# Antibody Fv design against quinol monooxygenase

Target, quinol monooxygenase: MSDSVVAVVTFRPLPGRGPEVVELLAPIIAGVHEEPGCLLYALNEASDGSFWFVEKWATAADAERHSRSSPALPVLAERLSPLLEGVPVIVQGVAHPLGDPVKGAL

Starting Fv (heavy chain H: and light chain L:, each numbered sequentially): VH: QVQLQQSGPELEKPGASVKISCKASGYTFTDDEMNWVKQSHGKSLEWIGLIFPDPGITSYNQKFRGKATLTVDKSSSTAYMDLLSLTSEDSAVYFCARATYDDGAMDYWGSGTPVTVSS VL: DIELTQSPAIMSASPGEKVTMTCSASSSVNSVHWYQQKSGTSPKRWIYDTSKLASGVPGRFSGSGSGNSYSLTISSVEAEDDATYYCQQIKNVISTFGSGTKVEIK

Computed backbone of the complex, before any changes:
Amino acid sequence: MSDSVVAVVTFRPLPGRGPEVVELLAPIIAGVHEEPGCLLYALNEASDGSFWFVEKWATAADAERHSRSSPALPVLAERLSPLLEGVPVIVQGVAHPLGDPVKGAL
Amino acid sequence: QVQLQQSGPELEKPGASVKISCKASGYTFTDDEMNWVKQSHGKSLEWIGLIFPDPGITSYNQKFRGKATLTVDKSSSTAYMDLLSLTSEDSAVYFCARATYDDGAMDYWGSGTPVTVSS
Amino acid sequence: DIELTQSPAIMSASPGEKVTMTCSASSSVNSVHWYQQKSGTSPKRWIYDTSKLASGVPGRFSGSGSGNSYSLTISSVEAEDDATYYCQQIKNVISTFGSGTKVEIK
């Protein structure tokens, strides 16, 4: 059995471009939710204007397929990247579900 | 019995354009990616790009941006590649190849379309 | 972009010999695929996901590797193995082929 994969992706829009980023990402997020093994793909906005995704994938193979072959990636590379300061930072890891199985796991 | 049937050989002059077809059968056309690969005589394989047939999202090798354009006609299960502004460097055999989402490997290939650009 | 360098470019072998060819990536990749191509024909998927044999591929073939170094081995070559072998990788929906290793059986 493969363990689930969790990731956090952070990025910052160019000044004033936050609403444009949200509008662009809406249909992309909907598409990613249809990908095999996508358990969570959720956009969040911090008070300082930065954004972060929380992602959960059912298996390492599902996460790898997303990073290799997702139709979202060419669209993000072409349309999202010009709206950002720098490049997104990705942190991927293994979950340690503790306590309540719903509250303590992503 | 997946099959990829490519259009026949092309002979063109420099500066012309050509459109190559690849008709797919034996699988659900919109489920998998269609790749295009160039092979010049006596040379290695070069990946040109791919298309996701629904909704038509493309990814290109940067070398081929502006040279190749990939499209599909979903109703006929046919992929197309347009090559623009032909030069003698475009003379090659061009393959279409299906890849699955599971591994990205090209498991079925067309027989290739030779393109010859007169010098 | 990731470059794949195959070595050697050309090799000769006699029936029964063990041969090994390599595929080196300019940066780390998750897996490679291998294709066999005989003169005048289309390539055929031969080994996928680094080590899995495609249907109908003889058991004398094997693949291995990780990171930026991968290999294809034929434990005891046969005349029908005379072909060119190409490696391939995919990352971020961008694919790259290696330059090929031509195996000549004498």

Every structure and every effect on binding described here came from computation, and none was measured in an experiment.

## CDR-H2 and the target's prolines

The first variant combined glycine in place of H:Phe52 with valine in place of L:Ile90, and it ranked far worse than the starting design. H:Phe52, in CDR-H2, had rested against target Pro71, while L:Ile90, in CDR-L3, had lain against target Arg68. The variant could not be placed on the target with confidence. Both edits removed nonpolar surface, which probably cost packing, but their effects could not be separated.

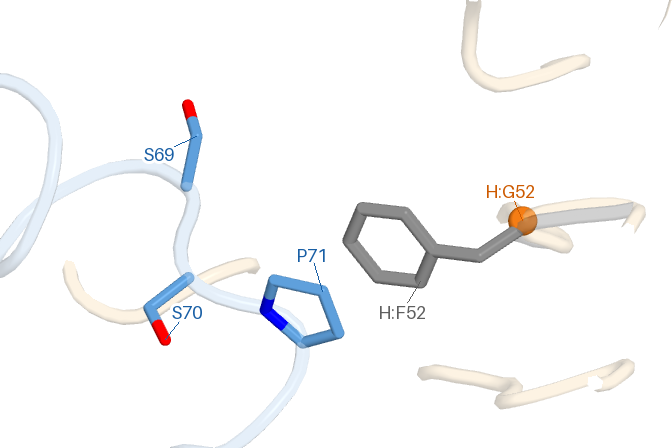
Glycine in place of H:Phe52, overlaid on the earlier pose near target Ser69, Ser70 and Pro71, with the old side chain gray, the new residue orange and the target blue. The close-ups each come from a single predicted structure, whose polar contacts are dashed; a bond that most other predictions lack is treated as absent in the text.

Leucine in place of H:Ser59, together with tyrosine in place of H:Asp103, was strongly disfavored by the calculation. The small CDR-H2 serine had sat against target Pro74, and the CDR-H3 aspartate had only grazed target Arg68. No reliable pose emerged. Either larger side chain may have crowded the interface, and losing a negative charge near the arginine may also have mattered.

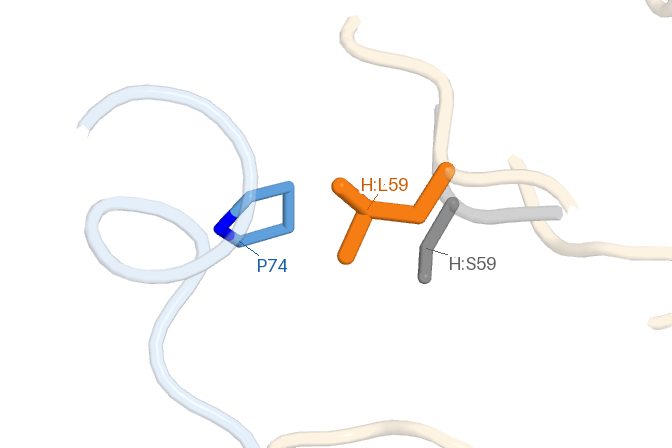
Leucine in place of H:Ser59, overlaid on the earlier pose beside target Pro74.

On its own, glutamine in place of H:Phe52 was predicted to impair binding severely. The contact between the phenyl ring and target Pro71 gave way to an uncertain complex. Aromatic rings often stack well on proline, and a flexible, polar amide was probably a poor substitute for that flat face.

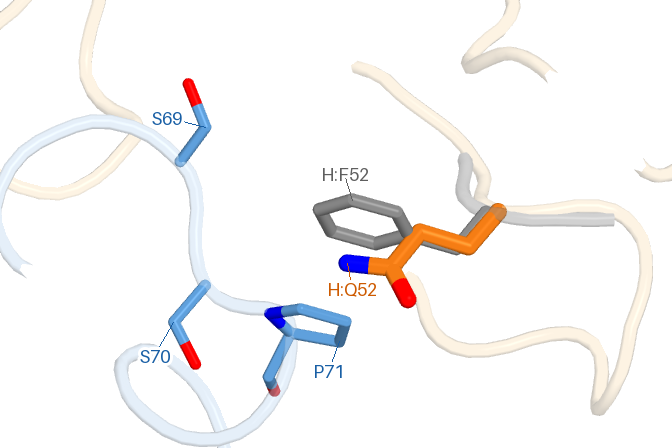
Glutamine in place of H:Phe52, superimposed on the earlier pose with target Ser69, Ser70 and Pro71.

A variant with leucine in place of H:Ile57 underperformed the starting design by a wide margin in silico. This CDR-H2 isoleucine had covered a nonpolar patch formed by target Pro71, Pro74 and Val75, whereas the leucine's contacts could not be assigned reliably. The two residues share their size and hydrophobic character, so the result suggested that the position of the branch mattered, either for fit or for loop shape.

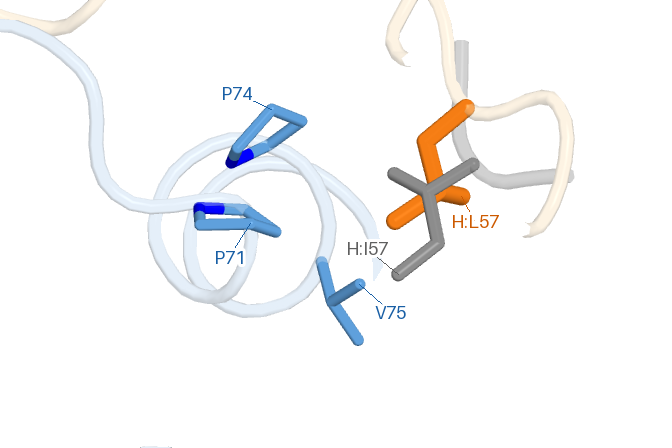
Leucine in place of H:Ile57, with target Pro71, Pro74 and Val75.

With serine in place of H:Pro55, the design ranked better than the start. Neither residue made a lasting contact with the target, so contacts did not explain the gain. Replacing proline frees the backbone, which may have let CDR-H2 settle its neighboring side chains more comfortably. The edit was carried forward, and this variant became the best design so far.

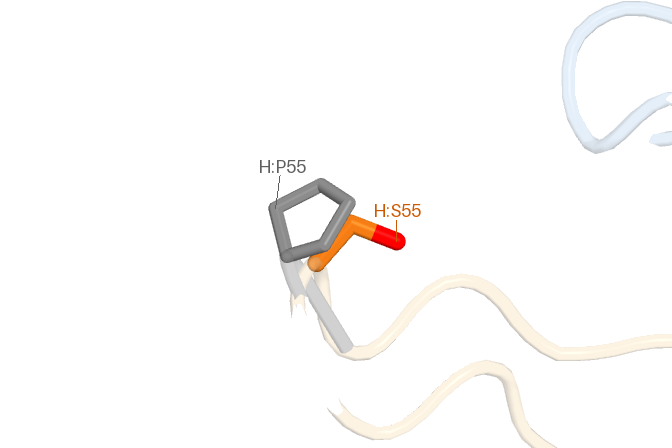
Serine in place of H:Pro55, with no target residue near enough to be drawn.

Tryptophan in place of H:Ile57 gave a variant predicted to bind far worse than the best design so far. The isoleucine had fitted against target Pro71, Pro74 and Val75, but with the indole no dependable pose was found. Taken with the leucine result, this implied that the patch needed a particular shape and that hydrophobicity alone was insufficient.

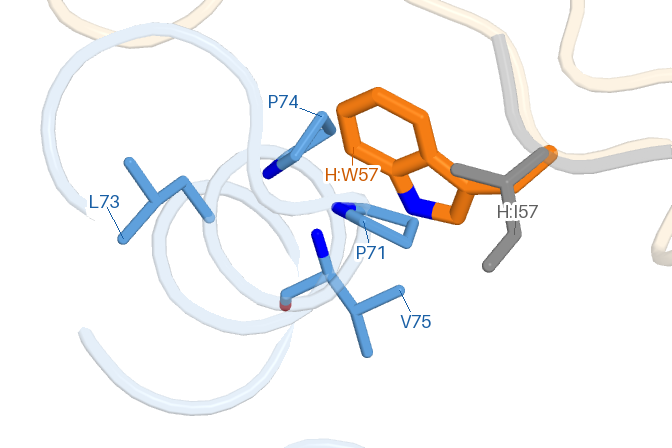
Tryptophan in place of H:Ile57, overlaid on the earlier pose near target Pro71, Leu73, Pro74 and Val75.

## The loops around target Arg68 and Pro71

The calculation strongly disfavored aspartate in place of H:Tyr101 paired with arginine in place of H:Gly104, both in CDR-H3. The tyrosine had leaned on target Pro36 and Arg65 and hydrogen-bonded through its backbone to target Arg68, which the glycine only brushed. The new complex was too uncertain to interpret. Loss of the aromatic surface was one plausible cause, and a bulky positive side chain beside target Arg68 was another.

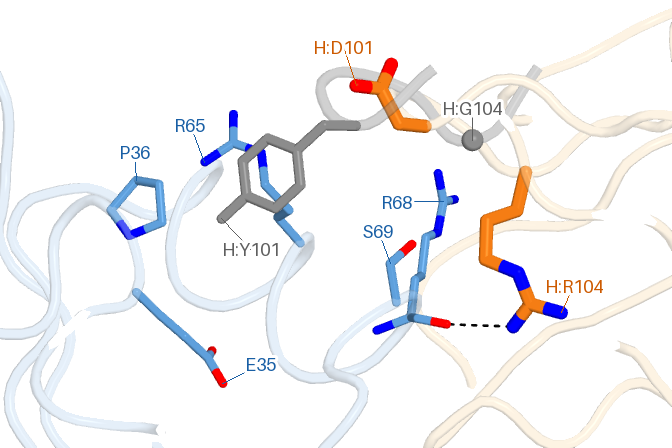
Aspartate in place of H:Tyr101 and arginine in place of H:Gly104, with target Glu35, Pro36, Arg65, Arg68 and Ser69.

Proline in place of L:Val93 ranked far worse. This CDR-L3 valine had formed a backbone-to-backbone hydrogen bond with target Arg68 and nestled against target Ser69, Leu73 and Pro74. The proline variant had no trustworthy placement. Proline lacks a backbone NH and restricts the chain, so it could have disturbed both the hydrogen bond and the packing.

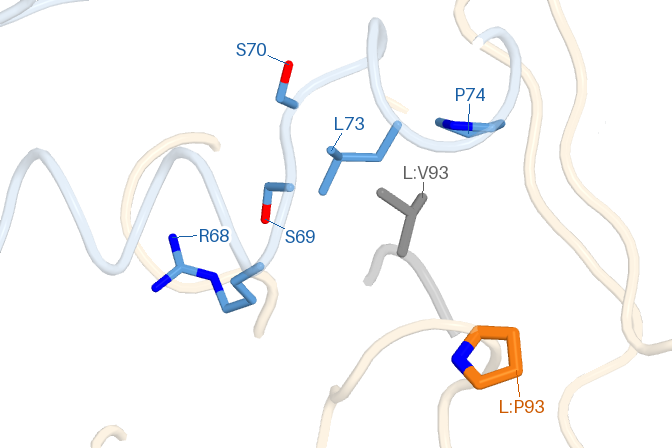
Proline in place of L:Val93, superimposed on the earlier pose with target Arg68, Ser69, Leu73 and Pro74.

Threonine in place of H:Phe52 and asparagine in place of H:Asp103 were together predicted to impair binding greatly. Beforehand, the phenylalanine had met target Pro71 and the aspartate had lain at the edge of target Arg68; afterward, the binding mode was unresolved. The asparagine's share was unknown, but the outcome matched the earlier losses of the ring at H:52.

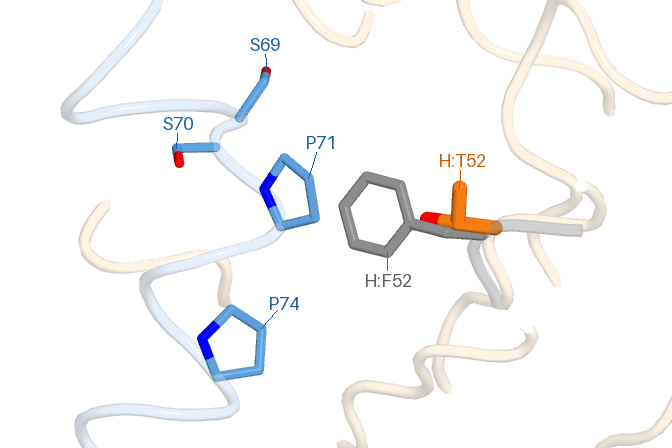
Threonine in place of H:Phe52, overlaid on the earlier pose near target Ser69, Ser70, Pro71 and Pro74.

## The polar surface from target Glu64 to Ser69

A variant carrying asparagine in place of L:Ser31 and valine in place of L:Lys91 outperformed the best design so far in silico. In CDR-L1, the serine had made no persistent contact, whereas the longer asparagine reached target Glu64, lay against it and formed a hydrogen bond. In CDR-L3, the lysine had skimmed target Ser67 and Arg68, and the valine skimmed only Ser67.

Contacts also shifted elsewhere. L:Asp49 gained a salt bridge with target Arg68, and the backbone of L:Asn92 gained a hydrogen bond to target Ser67. The backbone hydrogen bond from H:Tyr101 moved from target Arg68 to Ser69, and L:Val93 lost its backbone pairing with target Arg68. An amide donor suits a glutamate, and removing a lysine may have eased repulsion near the arginine, but neither edit was tested alone. Both were carried forward.

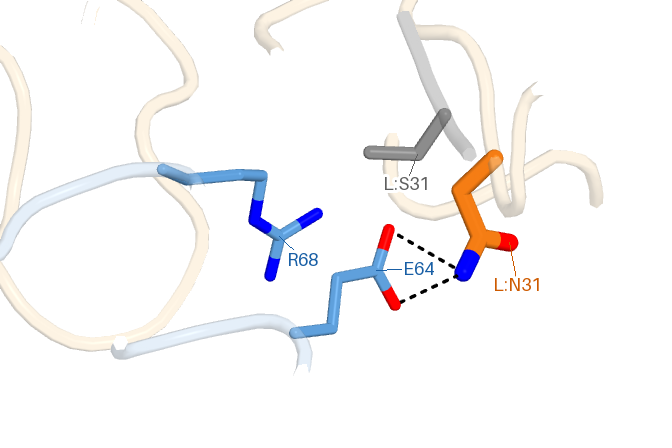
Asparagine in place of L:Ser31, with target Glu64 and Arg68.

Glutamine in place of H:Glu33, in CDR-H1, was favored by the calculation. The glutamate had pressed against target Ser69 and hydrogen-bonded to it, while the glutamine made only marginal contact, so the contacts did not account for the improvement. A neutral amide may have been less costly to shield from water than a carboxylate. This edit joined the best design so far.

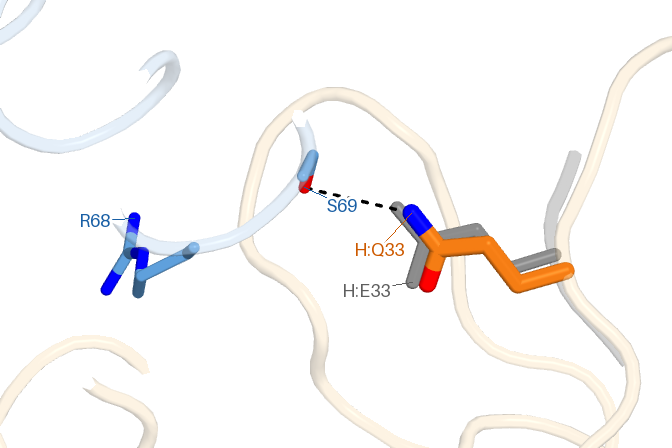
Glutamine in place of H:Glu33, with target Arg68 and Ser69.

## The heavy-chain face from target Arg65 to Val75

With arginine in place of H:Phe52 and asparagine in place of H:Asp102, the Fv was predicted to bind far worse. By this stage the phenylalanine had spanned target Ser69, Ser70 and Pro71. Arginine still touched Pro71 and hydrogen-bonded to the backbone of Ser69, but it lacked the ring's broader packing. In CDR-H3, the salt bridge from H:Asp102 to target Arg65 became a hydrogen bond from a neutral amide, while L:Val93 gained contact with target Arg68. The new interactions apparently did not make up for the ring and the charge pair, although the two losses could not be weighed separately.

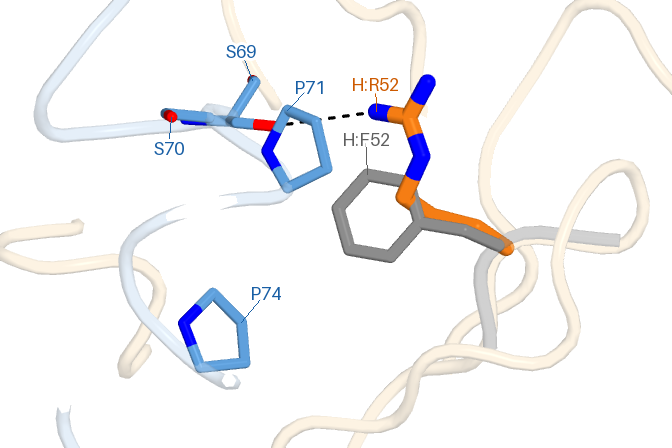
Arginine in place of H:Phe52, with target Ser69, Ser70, Pro71 and Pro74.

Leucine in place of both H:Phe52 and H:Ile57 underperformed badly in silico. The phenylalanine had covered target Ser69 through Pro71, and the isoleucine had covered target Pro74 and Val75. The variant yielded no convincing pose, even though both positions stayed hydrophobic. This again pointed to shape, but leucine at H:57 had already been disfavored alone and might have explained the whole result.

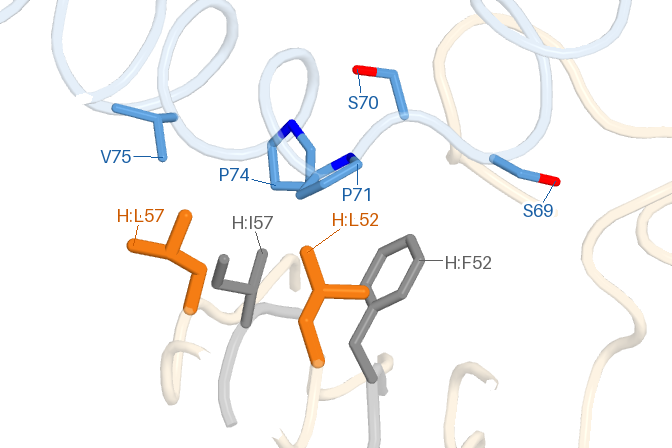
Leucine in place of both H:Phe52 and H:Ile57, with target Ser69, Ser70, Pro71, Pro74 and Val75.

## The light-chain loops and neighboring CDR-H3

Aspartate in place of L:Val93 was predicted to impair binding sharply. In the best design so far, the valine had paired its backbone with that of target Ser67 and rested on target Ser69, Leu73 and Pro74. No new contacts could be read with confidence. A carboxylate was probably ill suited to a site lined by leucine and proline, which offered no partner for its charge.

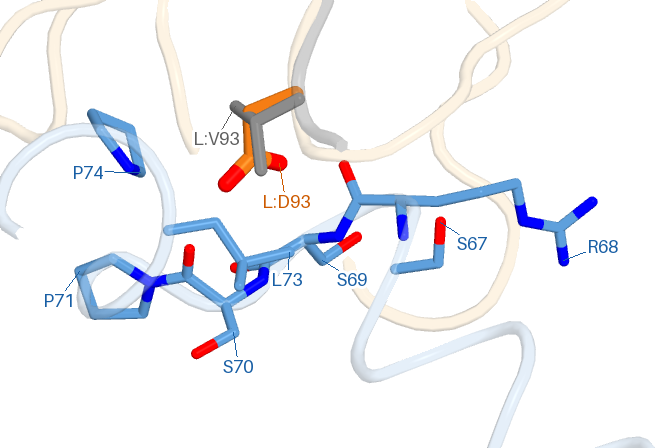
Aspartate in place of L:Val93, overlaid on the earlier pose near target Ser67, Ser69, Leu73 and Pro74.

Combining lysine in place of L:Asn31 with phenylalanine in place of L:Asn92 produced a variant that ranked far worse. L:Asn31 had touched and hydrogen-bonded to target Glu64, and the backbone of L:Asn92 had bonded to target Ser67. Lysine could in principle have paired with the glutamate, but the model gave no reliable pose to support that. Its length, or the bulk of phenylalanine in CDR-L3, may have disrupted this polar network.

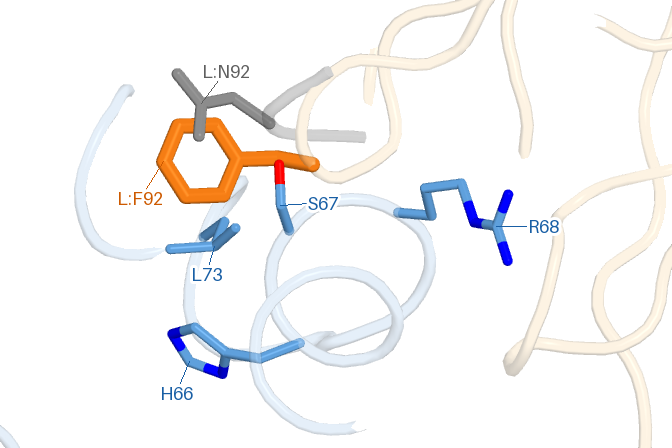
Phenylalanine in place of L:Asn92, superimposed on the earlier pose with target His66, Ser67, Arg68 and Leu73.

Glutamate in place of H:Asp103, along with tyrosine in place of L:Asp49, was heavily disfavored by the calculation. H:103 kept its backbone hydrogen bond to target Arg68. In CDR-L2, the tyrosine lay against that arginine and hydrogen-bonded to it, but the aspartate's salt bridge was gone. Elsewhere, H:Tyr101 gained a backbone hydrogen bond to target Arg68, L:Asn31 lost its hold on target Glu64, and H:Phe52 lost contact with target Ser70. The missing charge pair and these shifts offered a likely explanation, though neither edit was isolated.

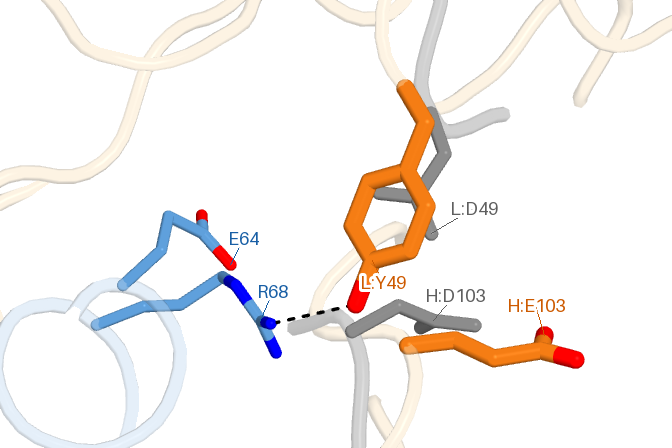
Tyrosine in place of L:Asp49 and glutamate in place of H:Asp103, with target Glu64 and Arg68.

## The whole interface

The best design overall carried serine in place of H:Pro55, asparagine in place of L:Ser31, valine in place of L:Lys91 and glutamine in place of H:Glu33. It ranked far better than the starting design, and its interface was predicted with confidence.

Final Fv: VH: QVQLQQSGPELEKPGASVKISCKASGYTFTDDQMNWVKQSHGKSLEWIGLIFPDSGITSYNQKFRGKATLTVDKSSSTAYMDLLSLTSEDSAVYFCARATYDDGAMDYWGSGTPVTVSS VL: DIELTQSPAIMSASPGEKVTMTCSASSSVNNVHWYQQKSGTSPKRWIYDTSKLASGVPGRFSGSGSGNSYSLTISSVEAEDDATYYCQQIVNVISTFGSGTKVEIK

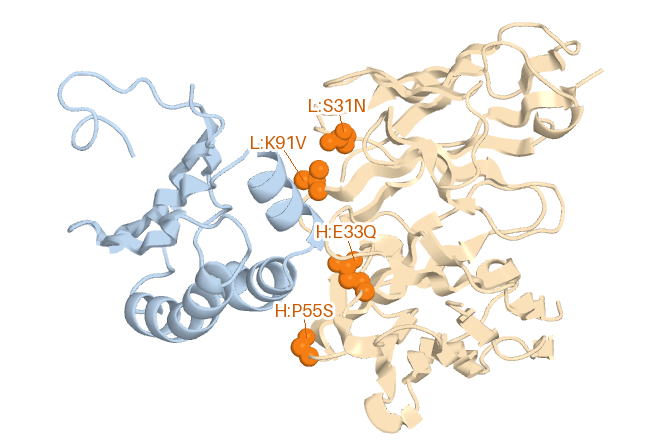
The whole final complex, with the target pale blue, the binder pale orange and the side chains that differ from the start as orange spheres.

On the target's nonpolar patch, the predictions favored closely fitting side chains: an aromatic ring at H:52 over Pro71, isoleucine at H:57 against Pro74 and Val75, and valine at L:93 against Leu73 and Pro74. The small H:Ser59 also met target Pro74, and H:Tyr101 covered target Pro36, Arg65 and Ser69, though these two were edited only in pairs.

On the polar surface, the favored design matched charges and hydrogen bonds. H:Asp102 paired with target Arg65, L:Asp49 with target Arg68, and the unedited framework residue H:Arg65 with target Glu78. The amide of L:Asn31 met target Glu64, while the backbones of CDR-H3 and CDR-L3 held target Ser67 through Ser69.

The predictions argued against removing the H:52 ring, reshaping H:57, or putting proline or aspartate at L:93. With less certainty about the cause, they also disfavored variants that gave up salt bridges or added bulk at H:59, H:104 or L:92. They favored keeping the central packing residues and editing around them, with serine at H:55 and neutral side chains at H:33, L:31 and L:91.